Designing an antibody Fv against a tail assembly chaperone

A tryptophan, set in a helix near phenylalanines and leucines, is the most distinctive residue of the site on this tail assembly chaperone. Around that hydrophobic patch lie charged helical surfaces and a polar, lysine-bearing loop. All structures and binding effects described here are computed rather than measured, and they may be mistaken.

Target sequence: MTNILKQFDTVGASNQGAWLHLQLPDNGGPAYLDEAQKKPLRLKIKGPDSDEWTAFQRKAAKKNQDELEEDDNASVDADLFARMTLDTENIPDESGEGTRGKSYDELYQLYLDYKDIRIQALRFVLKRSNFTQPQQSG

Starting Fv: VH: DVQLQESGPGLVKPSQSLSLTCSVTGYSITSGHYWSWIRQFPGNKLEWMGYISYDGRTYFNPSLKSRFSITRDTSKNQFFLKLNSVTTEDTATYYCTRENSWLRLLEFWGQGTSVTVSS VL: DIQLTQTTSSLSASLGDRVTISCRASQDITAIFNWYQQKPDGTVKLLIYYADLLQSGVPSRFTASGSGRDYSLAISNLEQEDIATYFCQQMDSRPLTFGGGTKLEIK

Computed backbone of the complex, before any changes:
């Protein structure tokens, strides 16, 4: 059924997630493992109306990045995005010889170690147009 | 909805103290975020003055003289700016804002209150 | 402190036009670069955050871009309600600082 009201189900779209194609930090170009551009580095991330994002907002109100080192914001943000990430594609593991799965521990370490990837994830979730319900062609 | 409203005198004489109040509705100032003062001089220049956080700690613009303080009354859900020994250079429109402490955005602004320092 | 320069202090344009407002930072900005709209009555609202993300309720005719030191705000299909002064702002480093503003007028 092609009900236009379905386009307003932003909670459903957020919980389904959407694919972030990671960009290279120096030029903004999309990242690939191969020269033929058939292996994009991608993360499937839940949107801003997801349960995880909504629940985090109450905790986020008490983050204080100007405090002494007692408050590790990188660890808190890595935990959030690890919980919000549903899947991975072509993300190298720590050795660079294999790829990462979608386990919490692998995702947490990825987001903890790579600030640029945390920033890309944050910007992706904050752009609500990334999370829309699929439409059938007209 | 979160709303902020400045109040205080519109005219203050040189060498006196300027006291401003920001009244907050729709959100408790102890529940989160930073509660900031920003002023706009004639000629449009905006200057961030500092904040008081949800837990009462303060952070001031290091470029300013230590002529002011930011305090709060949590029972009234208000925070305050006090600026001592004012001069005509303190003539400005004063805004209170809520700074989102995670995203580092000035999401909510008061309407602003005009203060003239003049004999 | 990071200084922000908006070299154009005012712009005049017609309804339906597209305008671009520029802002240059004194050093590279890595994450937190925002734009604010101040209406003639003095009210201020956030328009754009993190260089190019629209705040909720802001029309899609507002767009922004930039990285490093060079940032811009574009307004397409200008409407009467767009009469305002536009400020860039950074919060990569405290103190947070603003550009000098660009006043948009409709001829």

The prefixes H: and L: mark the antibody's heavy and light chains, and residues without a prefix belong to the target. Numbering runs sequentially along each chain.

In the starting model, H:W102 of CDR-H3 rests against the tryptophan, W53, and its neighbours F56, L80 and L122. Other heavy-chain residues follow the stretch from A60 to E67, while CDR-L2 lies against L122, R123 and L126. Each variant is made from, and compared with, the current lead, which is initially this design.

1. H:R57Y is predicted to diminish binding. The CDR-H2 arginine packs against E67 and forms a salt bridge with it, whereas tyrosine finds no stable partner. The hydrogen bond from H:W102 to D77 also disappears. A neutral ring probably cannot replace a flexible, positive side chain beside this glutamate, and the swap is dropped.

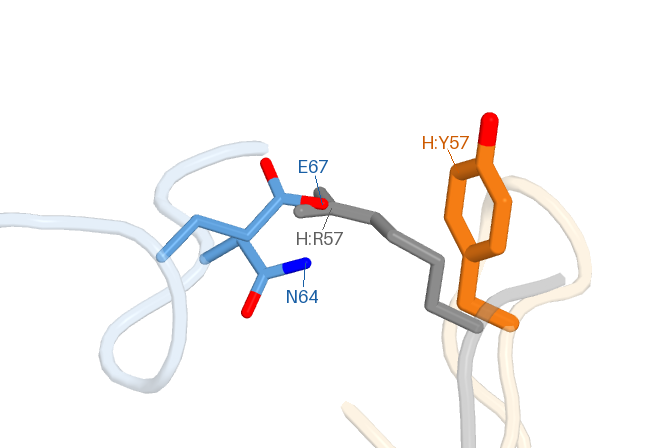
H:R57Y near N64 and E67, with the old side chain in gray, the new one in orange and target residues in blue. Here and below, any dashes link polar atoms that lie close in one sampled model; the description keeps to bonds found in a majority of the models.

2. With L:A31L, predicted binding is essentially unchanged. The CDR-L1 alanine only grazes I119, while the longer leucine packs on R123. L:I32 gains packing on I119 and L:Y50 on R123, but H:Y51 loses its hydrogen bond to D66, and heavy-chain packing on N64 and E67 falls away. Gains and losses may simply cancel, and the starting design remains the current lead.

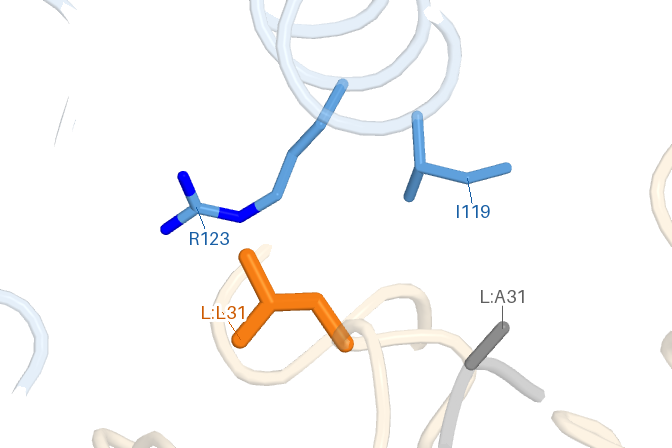
L:A31L with target residues I119 and R123.

3. The swap H:H33M is predicted to diminish binding sharply. In CDR-H1, the histidine packs on A61, and the two residues share a hydrogen bond between their backbones. With methionine, no reliable binding arrangement emerges. Methionine has the same backbone groups, so the histidine ring may be what holds the loop in position to use them. The histidine stays.

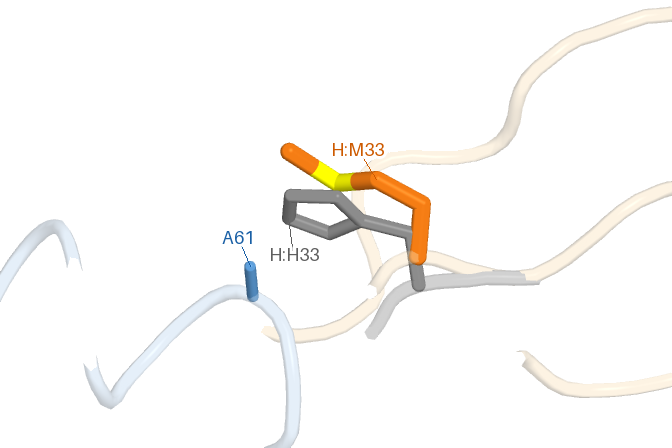
H:H33M with target residue A61.

4. A boost in binding is predicted for H:N100H. The CDR-H3 asparagine has no steady contact with the target, and histidine merely brushes A60, too little to explain the gain. Nearby hydrogen bonds do rearrange: H:Y34 leaves N64 for the backbone of K63, H:S101 releases that backbone, and H:Y54 and H:R57 bond to N64. The ring may act indirectly, by adjusting how the heavy-chain loops meet this stretch. This variant becomes the current lead.

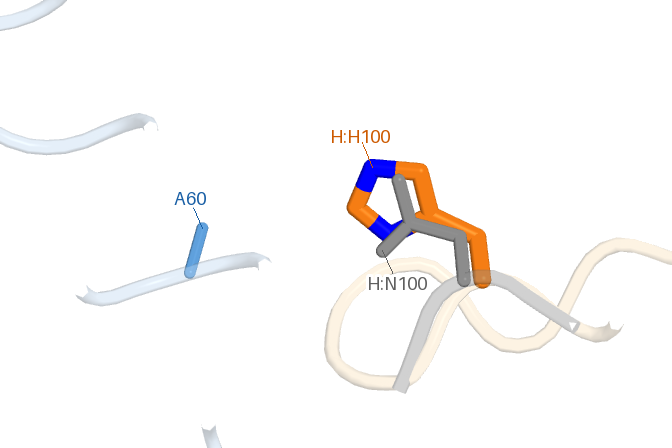
H:N100H with target residue A60.

5. H:L103G is expected to diminish binding greatly. In the current lead, this CDR-H3 leucine packs on L122 and L126, a good match of nonpolar surfaces. Glycine keeps neither contact, and the antibody adopts a different pose. Removing the side chain probably both empties a hydrophobic space and loosens the loop, so leucine is retained.

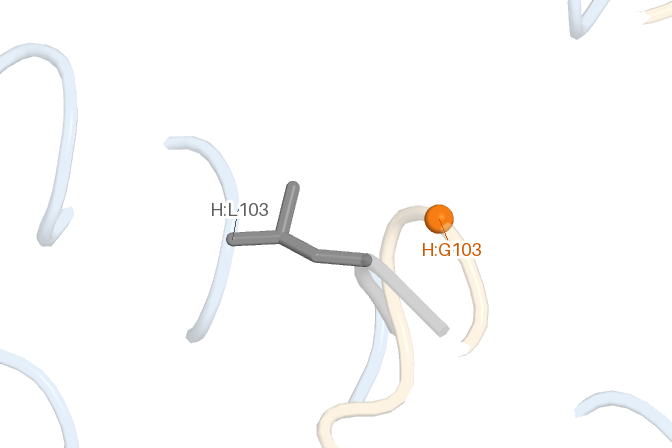
H:L103G, with the old binder laid onto the new pose and no target residue close enough to be drawn.

6. Reversing a charge in CDR-L3 with L:R94E diminishes predicted binding. Arginine packs on D66 and forms a salt bridge with it, while glutamate makes no lasting contact, as might be expected of one acid near another. H:Y54 and H:R57 also lose their hydrogen bonds to N64, suggesting that the disturbance spreads along the target loop. The swap is not kept.

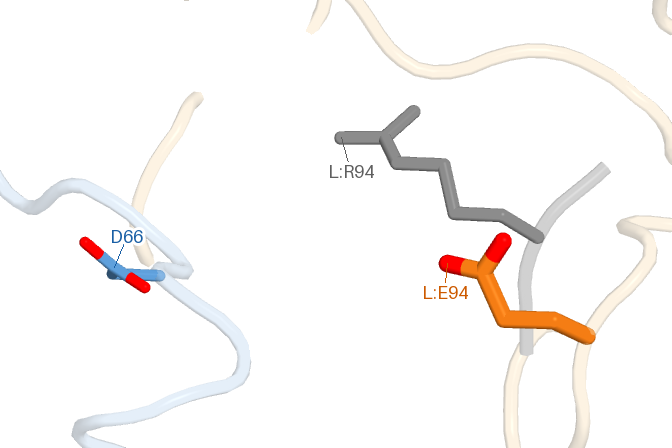
L:R94E with target residue D66.

7. For H:L103A/L:R94L, the prediction is greatly diminished binding. The pair shortens the side chain that covers L122 and L126 and removes the charge that pairs with D66, and the model no longer places the antibody with confidence. Both positions have already proved sensitive to other swaps, but their shares of this loss cannot be separated. The current lead stands.

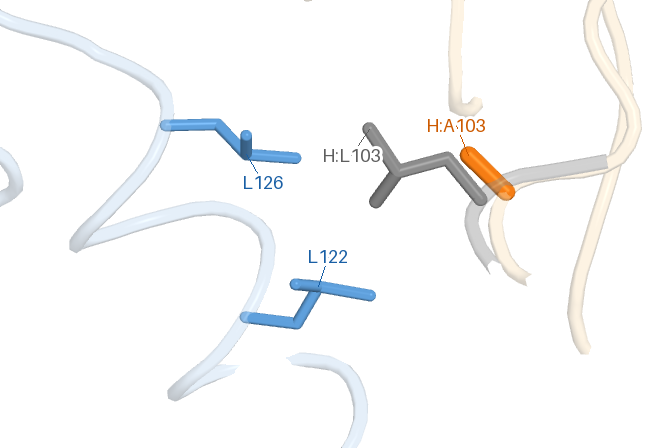
H:L103A with L122 and L126, the variant laid onto the earlier design's pose.

8. Together, H:W102Y/L:F33L are predicted to boost binding. Tyrosine gives up the tryptophan's packing on W53, A60 and L80 and its backbone hydrogen bond to Q65. It keeps F56, K63, L122 and the hydrogen bond to D77, and adds packing on N73 and D77 and a backbone hydrogen bond to N73. A ring tipped with a hydroxyl plausibly suits this boundary between nonpolar and polar surface.

Neither residue at L:33 touches the target steadily, but the neighbouring L:A31 moves from I119 to R123, L:I32 takes up I119, and L:Y50 gains L126. Either swap could contribute, and both are carried forward in the new current lead.

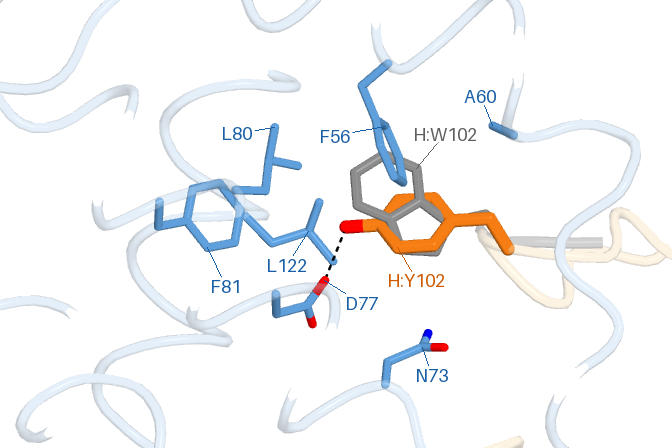
H:W102Y with target residues F56, A60, N73, D77, L80, F81 and L122.

9. L:L53K brings a steep predicted drop in binding. The CDR-L2 leucine packs on L126 and K127, and with lysine no dependable pose is found. A likely reason is that the swap replaces nonpolar packing with a positive charge close to R123 and K127. Leucine remains.

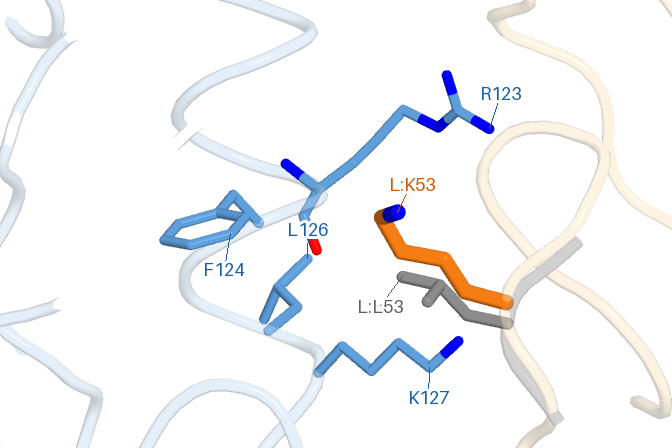
L:L53K with R123, F124, L126 and K127, the variant laid onto the earlier design's pose.

10. Binding is predicted to diminish markedly with H:R57P/L:D52Y. By now H:R57 only skims N64, and proline makes no steady contact. In CDR-L2, tyrosine packs on R123 but cannot reproduce the aspartate's salt bridge. The pose shifts, H:H33 loses A61, and H:Y102 loses its backbone bond to N73, despite new packing by H:Y54 on A61 and H:Y59 on Q65. The missing charge pair, proline's constraint on CDR-H2, or both could be responsible. Neither swap is adopted.

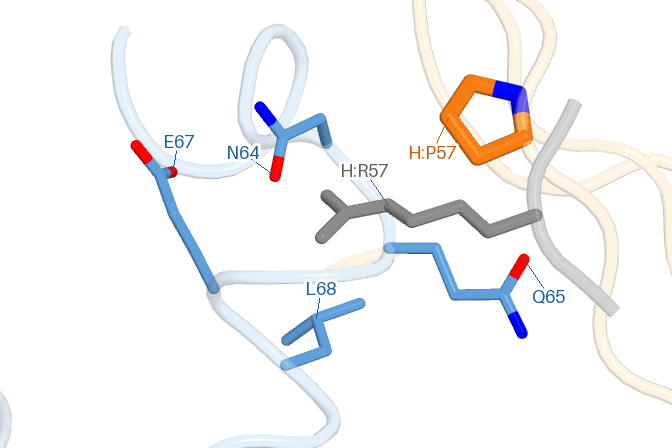
H:R57P with target residues N64, Q65, E67 and L68.

11. H:S101E/H:Y102W diminishes binding in the prediction. The small serine hydrogen-bonds to the backbone of A60 and A61, whereas glutamate, longer and unable to donate such bonds, just reaches A61. Tryptophan recovers W53 and L80 and still bonds to D77, but lacks the contacts with N73. H:H33 again lets go of A61. Because the serine changes too, this is no clean comparison of the two rings. The current lead is unchanged.

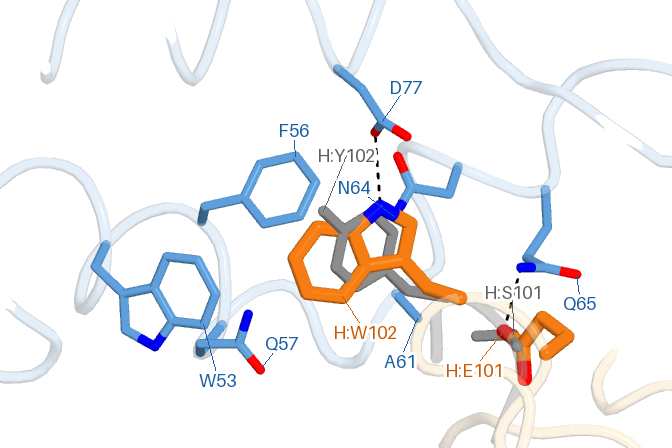
H:S101E/H:Y102W with target residues W53, F56, Q57, A61, N64, Q65 and D77.

12. The model predicts that L:Y50S diminishes binding severely. This CDR-L2 tyrosine lies across L122, R123 and L126 and makes a backbone hydrogen bond with R123. The serine variant yields no trustworthy pose. Since serine keeps a hydroxyl but lacks the ring, broad packing against the helix is probably what matters. Tyrosine is kept.

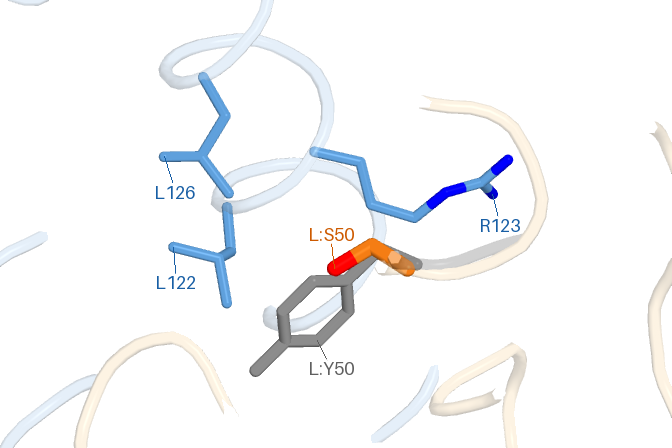
L:Y50S with L122, R123 and L126, the variant laid onto the earlier design's pose.

13. H:G32S/H:Y102T is also predicted to diminish binding by a wide margin. In CDR-H1, glycine lightly touches A61 and K62, and serine only A61. Threonine packs on F56 and A60 but no longer engages K63, N73, D77 or L122. H:Y54 picks up contacts with A61 and K63, while H:H33 loses A61 and H:S101 its bond to A60. Threonine seems too short for the site, although replacing glycine may also distort CDR-H1. Both swaps are discarded.

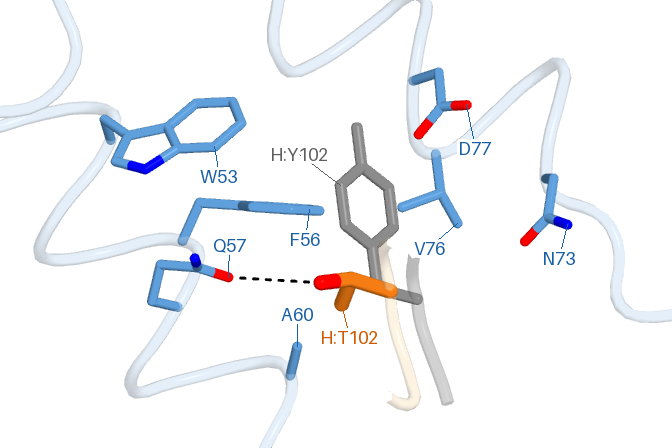
H:Y102T with target residues W53, F56, Q57, A60, N73, V76 and D77.

14. H:Y34D/L:M91N leaves predicted binding about where it was. Aspartate in CDR-H1 loses the tyrosine's hydrogen bond to the K63 backbone, and position L:91 in CDR-L3 has no steady contact before or after. H:Y54 releases the K62 backbone, H:L103 shifts from L126 to L122, and L:Y50 also loses L126. These particular contacts appear individually negotiable, though compensation between the swaps is possible. The current lead is retained.

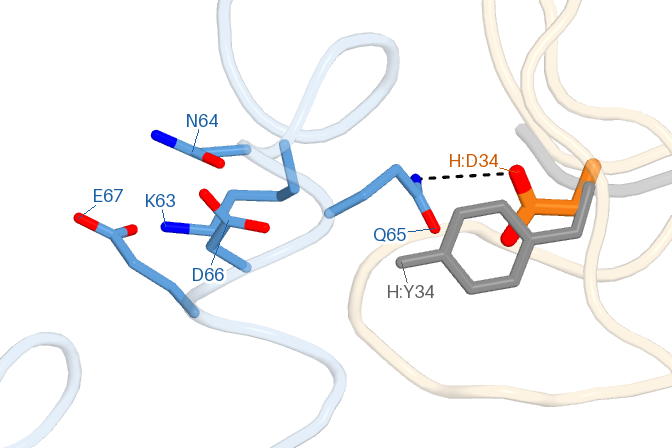
H:Y34D with target residues K63, N64, Q65, D66 and E67.

The best design is variant 8, which carries H:N100H/H:W102Y/L:F33L. It has a confidently modelled interface and is predicted to bind far better than the starting antibody.

Final Fv: VH: DVQLQESGPGLVKPSQSLSLTCSVTGYSITSGHYWSWIRQFPGNKLEWMGYISYDGRTYFNPSLKSRFSITRDTSKNQFFLKLNSVTTEDTATYYCTREHSYLRLLEFWGQGTSVTVSS VL: DIQLTQTTSSLSASLGDRVTISCRASQDITAILNWYQQKPDGTVKLLIYYADLLQSGVPSRFTASGSGRDYSLAISNLEQEDIATYFCQQMDSRPLTFGGGTKLEIK

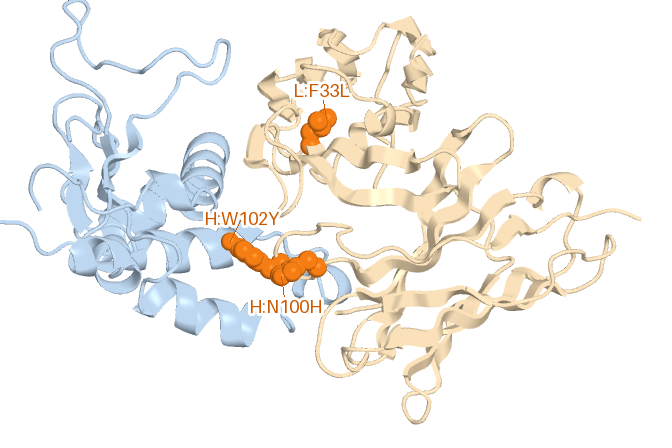
The final complex, with the target in pale blue, the antibody in pale orange and side chains that differ from the start as orange spheres.

Against this target, the predictions favor an aromatic residue at H:102 that packs on F56 and L122 while hydrogen-bonding to D77. The best design uses tyrosine, which also engages N73 and does without W53. The helix bearing L122, R123 and L126 calls for substantial nonpolar cover, supplied by leucines at H:103 and L:53 and the ring of L:Y50. Around A60 and A61, the favored arrangement combines histidine at H:33 and a small hydrogen-bond donor at H:101, with histidine at H:100 in a seemingly indirect role.

The predictions also favor complementary charges at the rim. In the final model, L:D52 pairs with R123 and L:D92 with K115, although neither is tested alone. Arginines at H:57 and L:94 help in earlier leads but have no firm contacts in the final one. The changes to avoid are shrinking the main packing side chains, putting lysine at L:53 beside the basic helix, putting an acid near D66, and disturbing the contact between H:H33 and A61.